Target (putative regulation of interferon-beta production protein, from Ixodes ricinus): MSGGTTYCVSGFGKGLDMRPMNFKDTVQKIRVCSLCNVIPNTVVLLPCSHSLCELCFDKCLEDGERCLLDQERLGQECVEKLTLSEEKLATWQVACWNTPYGCTFSGSSISLLDHFEKHCTFHTVCCSRCDNYVLRSDVVGHLKSGCTALLTEDGPGTSY

Starting minibinder: SKEFKEILKKNPDIPEKEIRKIFAKSLEKAGKSKDFKITKDGVEFTPKMEKEFLLILAVAEGYELERKKYKKSQ

All structures here, and every gain, loss or lack of change, are computed estimates rather than measurements.

## Trial 1: R67M

R67M is predicted to be severely damaging. In the starting design, R67 sits on the binder's third strand, lying against target C78 and E80 and forming a salt bridge with the latter. Methionine keeps a long, flexible chain but has no charge. The variant has no reliable bound model, so it is unclear whether the missing charge or the fit of the new side chain is responsible.

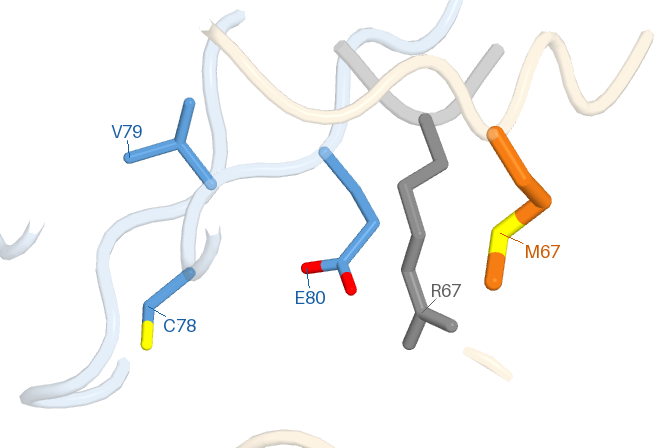
R67M near target C78, V79 and E80, with the old side chain in gray, the new one in orange and target residues in blue. Throughout, dashed lines are the polar contacts of just the one model drawn; the text counts only contacts that most of the models share.

## Trial 2: K51E

With K51E, predicted affinity decreases sharply. K51, on the binder's third helix, rests on target L45 and makes another salt bridge to target E80. Glutamate would turn that attraction into repulsion, which plausibly explains why the variant cannot be placed on the target with any certainty.

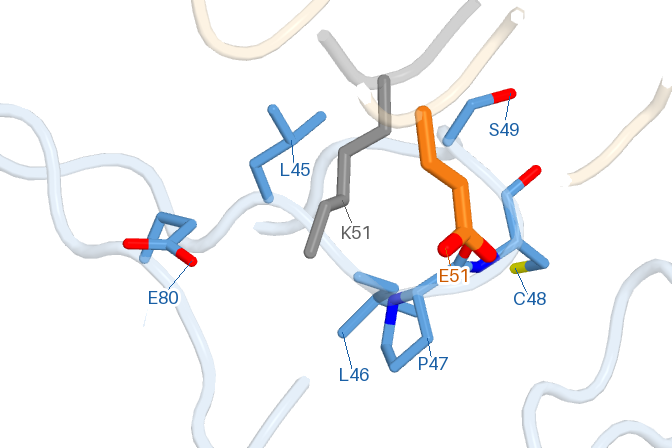
K51E overlaid on the earlier design's pose, near target L45, S49 and E80.

## Trial 3: E61Y + E64Y

The predicted effect of E61Y + E64Y is strongly negative. Binder E61, in the third helix, touches target Q28 and pairs with R31, while binder E64, in the third strand, makes a backbone hydrogen bond with target T83. Two bulky, neutral rings replace two acids, and no dependable complex emerges. Losing the R31 salt bridge may matter, but the two mutations cannot be separated here.

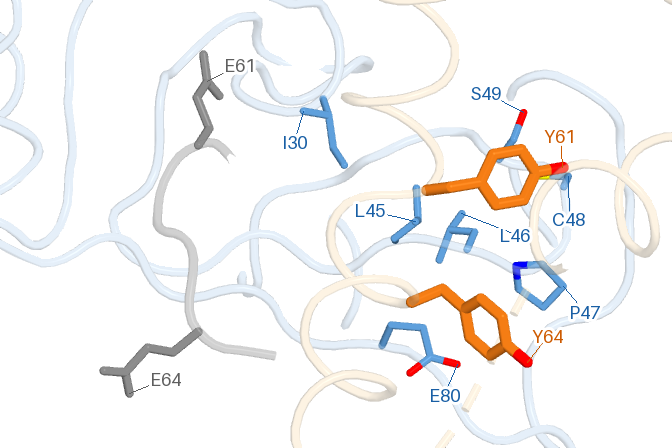
E61Y + E64Y superimposed on the earlier pose, with target I30, L45, S49 and E80 among the residues drawn.

## Trial 4: Y63N

Y63N is predicted to be damaging. Y63 lies in the binder loop between the third helix and third strand, where it covers target R31, L82, T83 and L84. Small, polar asparagine probably cannot replace a ring that spans two leucines and the flank of an arginine. Its own contacts are unknown because the binding mode becomes uncertain.

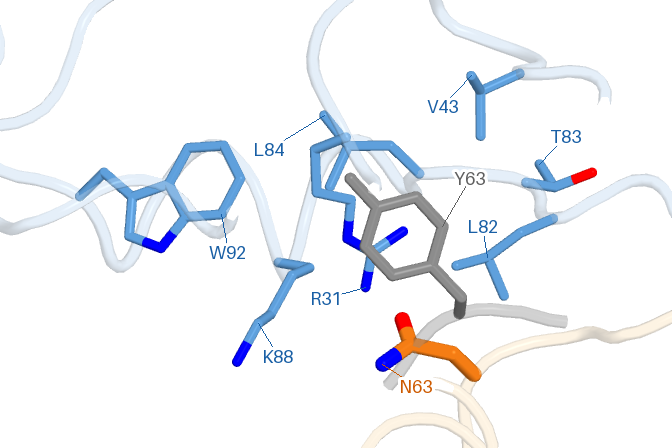
Y63N beside target R31, L82, T83 and L84.

## Trial 5: A58S + R67K

For A58S + R67K, predicted affinity decreases. A58, on the binder's third helix, sits against target L82, and serine brings a hydroxyl to that nonpolar contact. Lysine at binder position 67 keeps the positive charge near target E80 but changes its reach and hydrogen-bonding geometry. No trustworthy pose is obtained, and either mutation could be the cause.

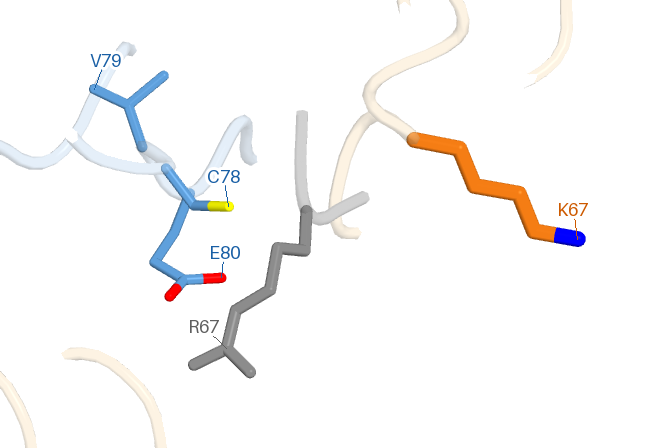
R67K mapped onto the earlier pose, next to target C78, V79 and E80.

## Trial 6: Y63L + K69N

Y63L + K69N has a negative predicted effect. Leucine keeps binder position 63 hydrophobic but offers less surface than tyrosine to target R31 and L82 through L84. Asparagine shortens binder K69, a loop residue that touches target C78. The placement is again unresolved. The result fits a preference for a broad ring at 63, although K69N may contribute.

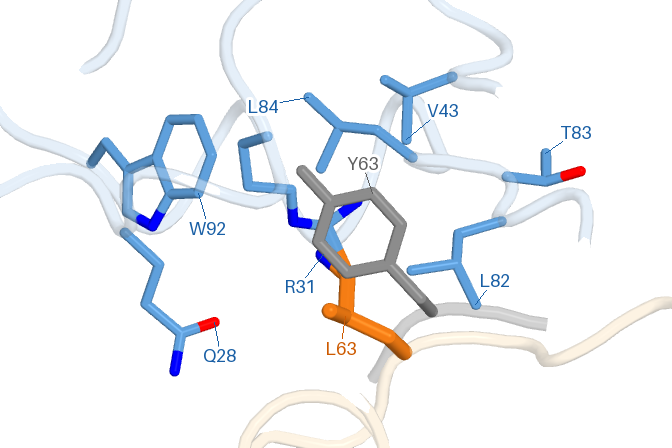
Y63L near target R31, L82, T83 and L84.

## Trial 7: R67L + K69L

R67L + K69L is predicted to be tolerated, and the starting design remains the current lead. Binder L67 still leans on target E80 but gives up the salt bridge and the C78 contact, while binder L69 shifts from target C78 to E77. Elsewhere, binder K51 reaches target L46, binder Y70 gains hydrogen bonds to the backbone of target L74 and G75, and binder K72 leaves target E65.

These gains may offset the losses. The salt bridge from position 67 is evidently dispensable in this combination, so charge alone is an incomplete explanation for trial 1.

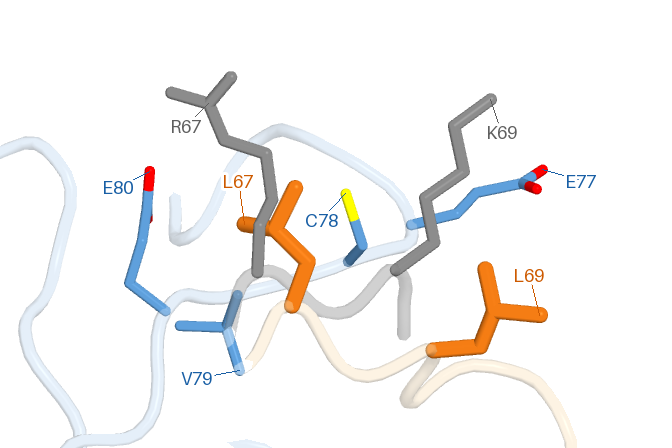
R67L + K69L alongside target E77, C78, V79 and E80.

## Trial 8: Y70I

Y70I is predicted to be advantageous and becomes the current lead. In the loop after the binder's third strand, Y70 contacts target F57, L61 and V79 and hydrogen-bonds to K81. Isoleucine keeps L61 and V79, gives up F57 and K81, and adds G75, E77 and C78, including a backbone-to-backbone hydrogen bond with E77. Binder K51 also picks up target L46, while binder K69 loses target C78.

The compact, branched side chain seems to let the binder's main chain settle closer to the target loop while still filling the hydrophobic patch.

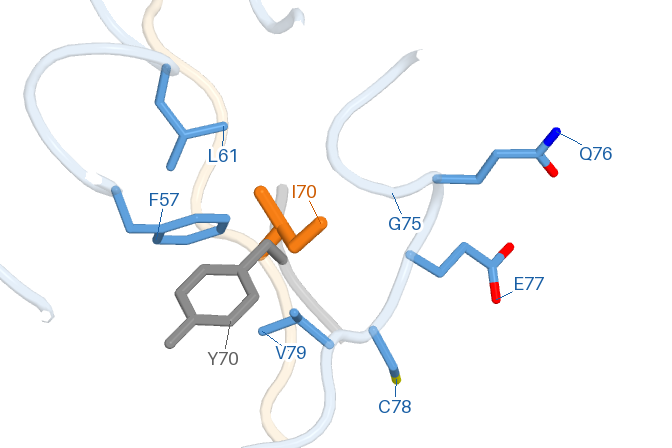
Y70I among target F57, L61, G75, E77, C78 and V79.

## Trial 9: L55F

Predicted affinity decreases steeply with L55F, made on the lead carrying Y70I. L55 projects from the binder's third helix onto target L45, E80 and L82. Phenylalanine is also hydrophobic, but larger and more rigid. The absence of a convincing bound model suggests that this space is too tight for the ring.

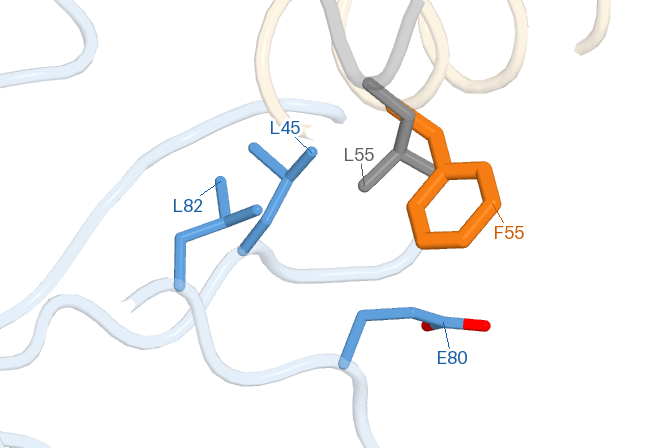
L55F placed on the earlier pose, by target L45, E80 and L82.

## Trial 10: E66Y + I70N

E66Y + I70N is predicted to be highly damaging, with no well-defined complex. Binder E66 pairs with target K81 through the backbone, a bond that tyrosine could in principle keep. Asparagine at binder position 70 puts a polar amide where isoleucine meets target L61 and V79. That mismatch is a likely contributor, though a cost from E66Y cannot be excluded.

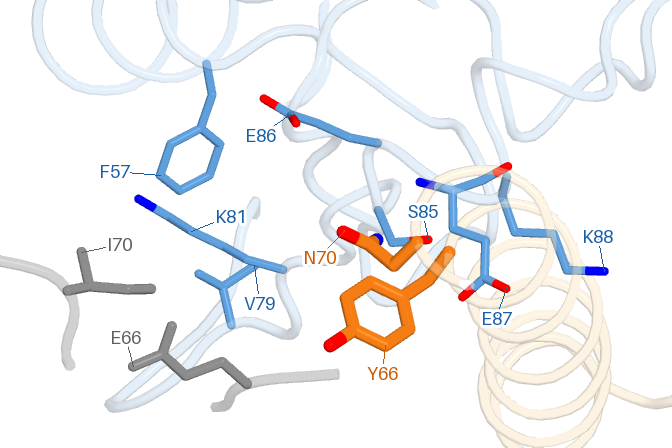
E66Y + I70N overlaid on the earlier pose, with target F57, V79 and K81 among the residues drawn.

## Trial 11: K48R

The predicted effect of K48R is neutral, and the current lead is unchanged. At this position on the binder's third helix, neither lysine nor arginine makes a persistent contact with the target. The mutation keeps the charge and finds no partner in this design, which is consistent with the lack of change.

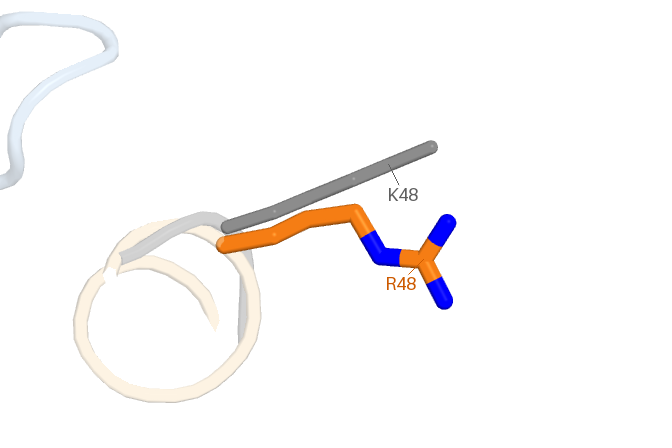
K48R, with no target residue close enough to be drawn.

## Trial 12: E64A

E64A brings a large decrease in predicted affinity, and the binding mode is no longer clear. Binder E64 meets the target through a backbone hydrogen bond with T83, which alanine could also make, so the contacts do not explain the loss. The result does show that position 64 is sensitive on its own, so trial 3 need not reflect E61Y.

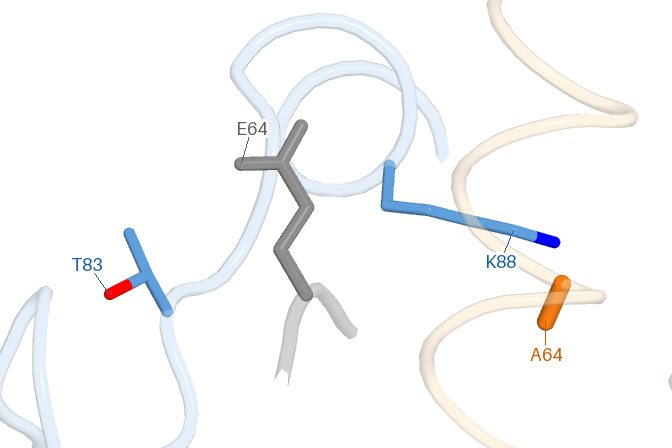
E64A superimposed on the earlier pose, near target T83 and K88.

## Trial 13: P47K + L65H

With P47K + L65H, predicted affinity increases, and both mutations join Y70I in the current lead. Binder P47, at the start of the third helix, touches target C48, whereas lysine there forms a salt bridge with target E72. On the third strand, binder H65 keeps leucine's contacts with target E80 and L82 and adds a hydrogen bond to E80.

Nearby, binder K69 regains target C78, binder I70 trades C78 for L74, and binder L55 loses target L45. Each mutation gives a target acid a polar partner, a plausible source of the gain, but neither can be credited alone.

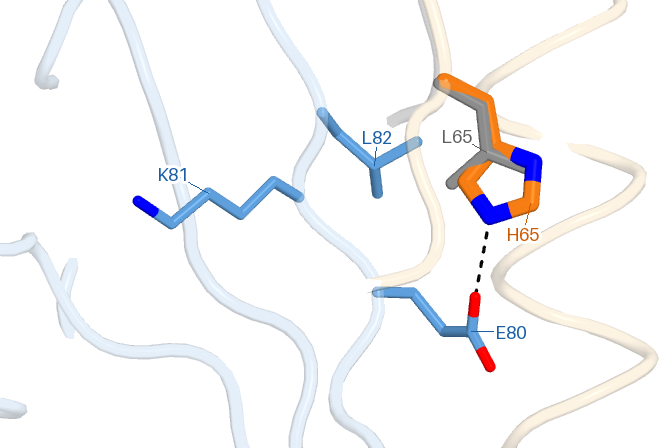
L65H next to target E80, K81 and L82.

## Trial 14: K48R

On the lead carrying P47K, L65H and Y70I, the predicted effect of K48R is positive, and the mutation is carried forward. Binder K48 has no lasting contact, but arginine forms salt bridges with target E72 and E77, rests against target P47 and E77, and hydrogen-bonds to the backbone of that proline. Binder I70 loses its packing against E77.

Arginine's broad guanidinium group can serve several acceptors at once. Since the same mutation is neutral in trial 11, P47K + L65H presumably positions this end of the helix so that those acceptors come within reach.

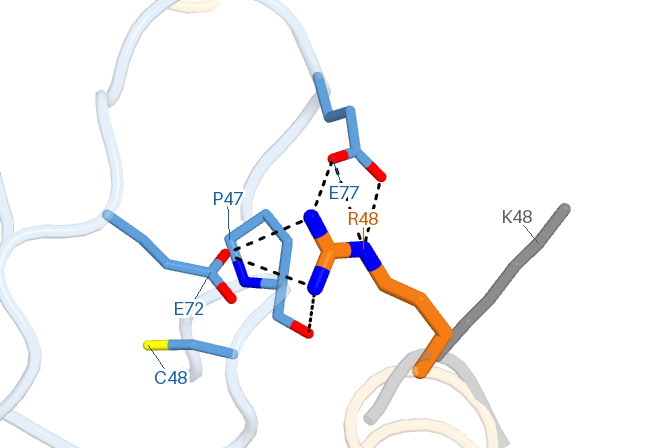
K48R with target P47, C48, E72 and E77.

## Trial 15: K47L + K72Y

K47L + K72Y is predicted to be very damaging. In the current lead, binder K47 lies against target C48 and forms salt bridges with both D70 and E72, while binder K72, in the terminal loop, only grazes target E65. Leucine cannot pair with either acid, and the variant has no credible placement. K47L looks the likelier cause, but the tyrosine is not tested separately.

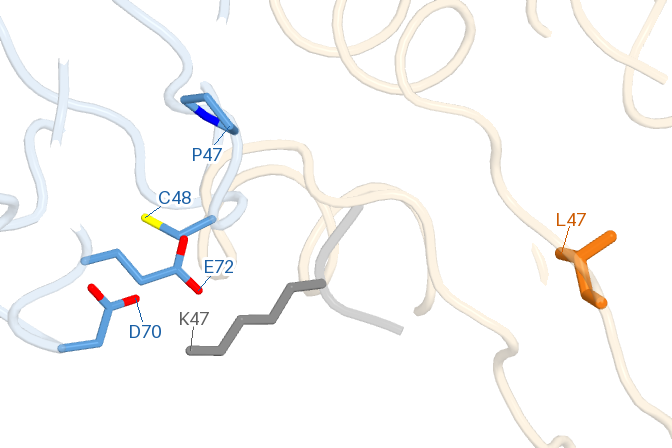
K47L mapped onto the earlier pose, near target P47, C48, D70 and E72.

## Trial 16: E50R

The predicted effect of E50R is markedly negative. On the binder's third helix, glutamate and arginine both touch target S49, so the visible changes lie elsewhere. Binder K47 loses its salt bridge to target D70, and binder R48 loses both its packing and its hydrogen bond with target P47, while binder L55 regains target L45. Another positive charge among binder K47, R48 and K51 may unsettle this end of the helix.

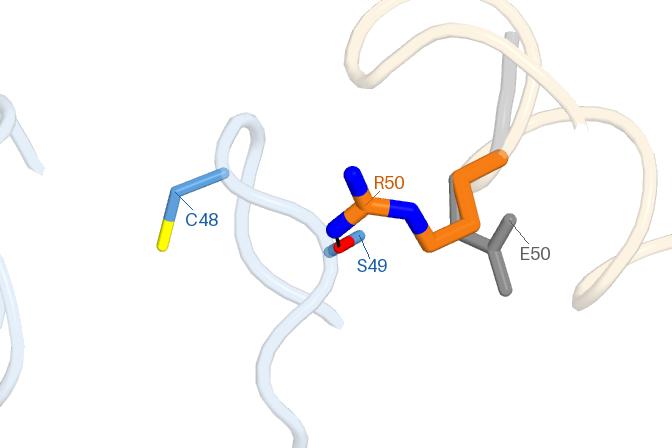
E50R beside target C48 and S49.

## What this target wants from a binder

The best design comes from trial 14 and carries P47K + K48R + L65H + Y70I. Its modelled interface is well defined, and its predicted binding is far better than that of the starting design.

Final minibinder: SKEFKEILKKNPDIPEKEIRKIFAKSLEKAGKSKDFKITKDGVEFTKRMEKEFLLILAVAEGYEHERKKIKKSQ

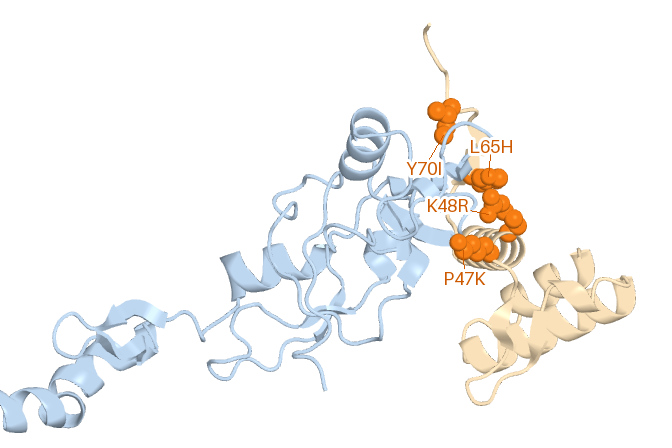
The whole final complex, with the target in pale blue, the binder in pale orange and side chains that differ from the start as orange spheres.

The predictions favor a binder that lays a strand along the target's edge and a helix beside it. The backbones of binder E64, E66 and K68 pair with target T83, K81 and V79. Around that pairing, they favor hydrophobic side chains of fitting size: leucine at binder 55 and tyrosine at 63 against target L82, supported by L54 and A58, and isoleucine at 70 against target F57, L61, L74 and V79.

They also favor positive or hydrogen-bonding partners for the target's acids. Binder K47 meets target D70 and E72, and binder R48 meets E72 and E77, though arginine helps only once P47K + L65H is present. Binder K51, H65 and R67 surround target E80, with R67 proving replaceable only by leucine alongside K69L. On the other flank, binder E61 complements target R31.

The predictions argue against an acid at binder 51, phenylalanine at 55, a small polar residue at 63 and methionine at 67. They also favor keeping the glutamates at 50 and 64, whose importance exceeds what their direct contacts suggest. Removing the charge at 47 and making 70 polar look unfavorable too, although each is seen only with a second mutation.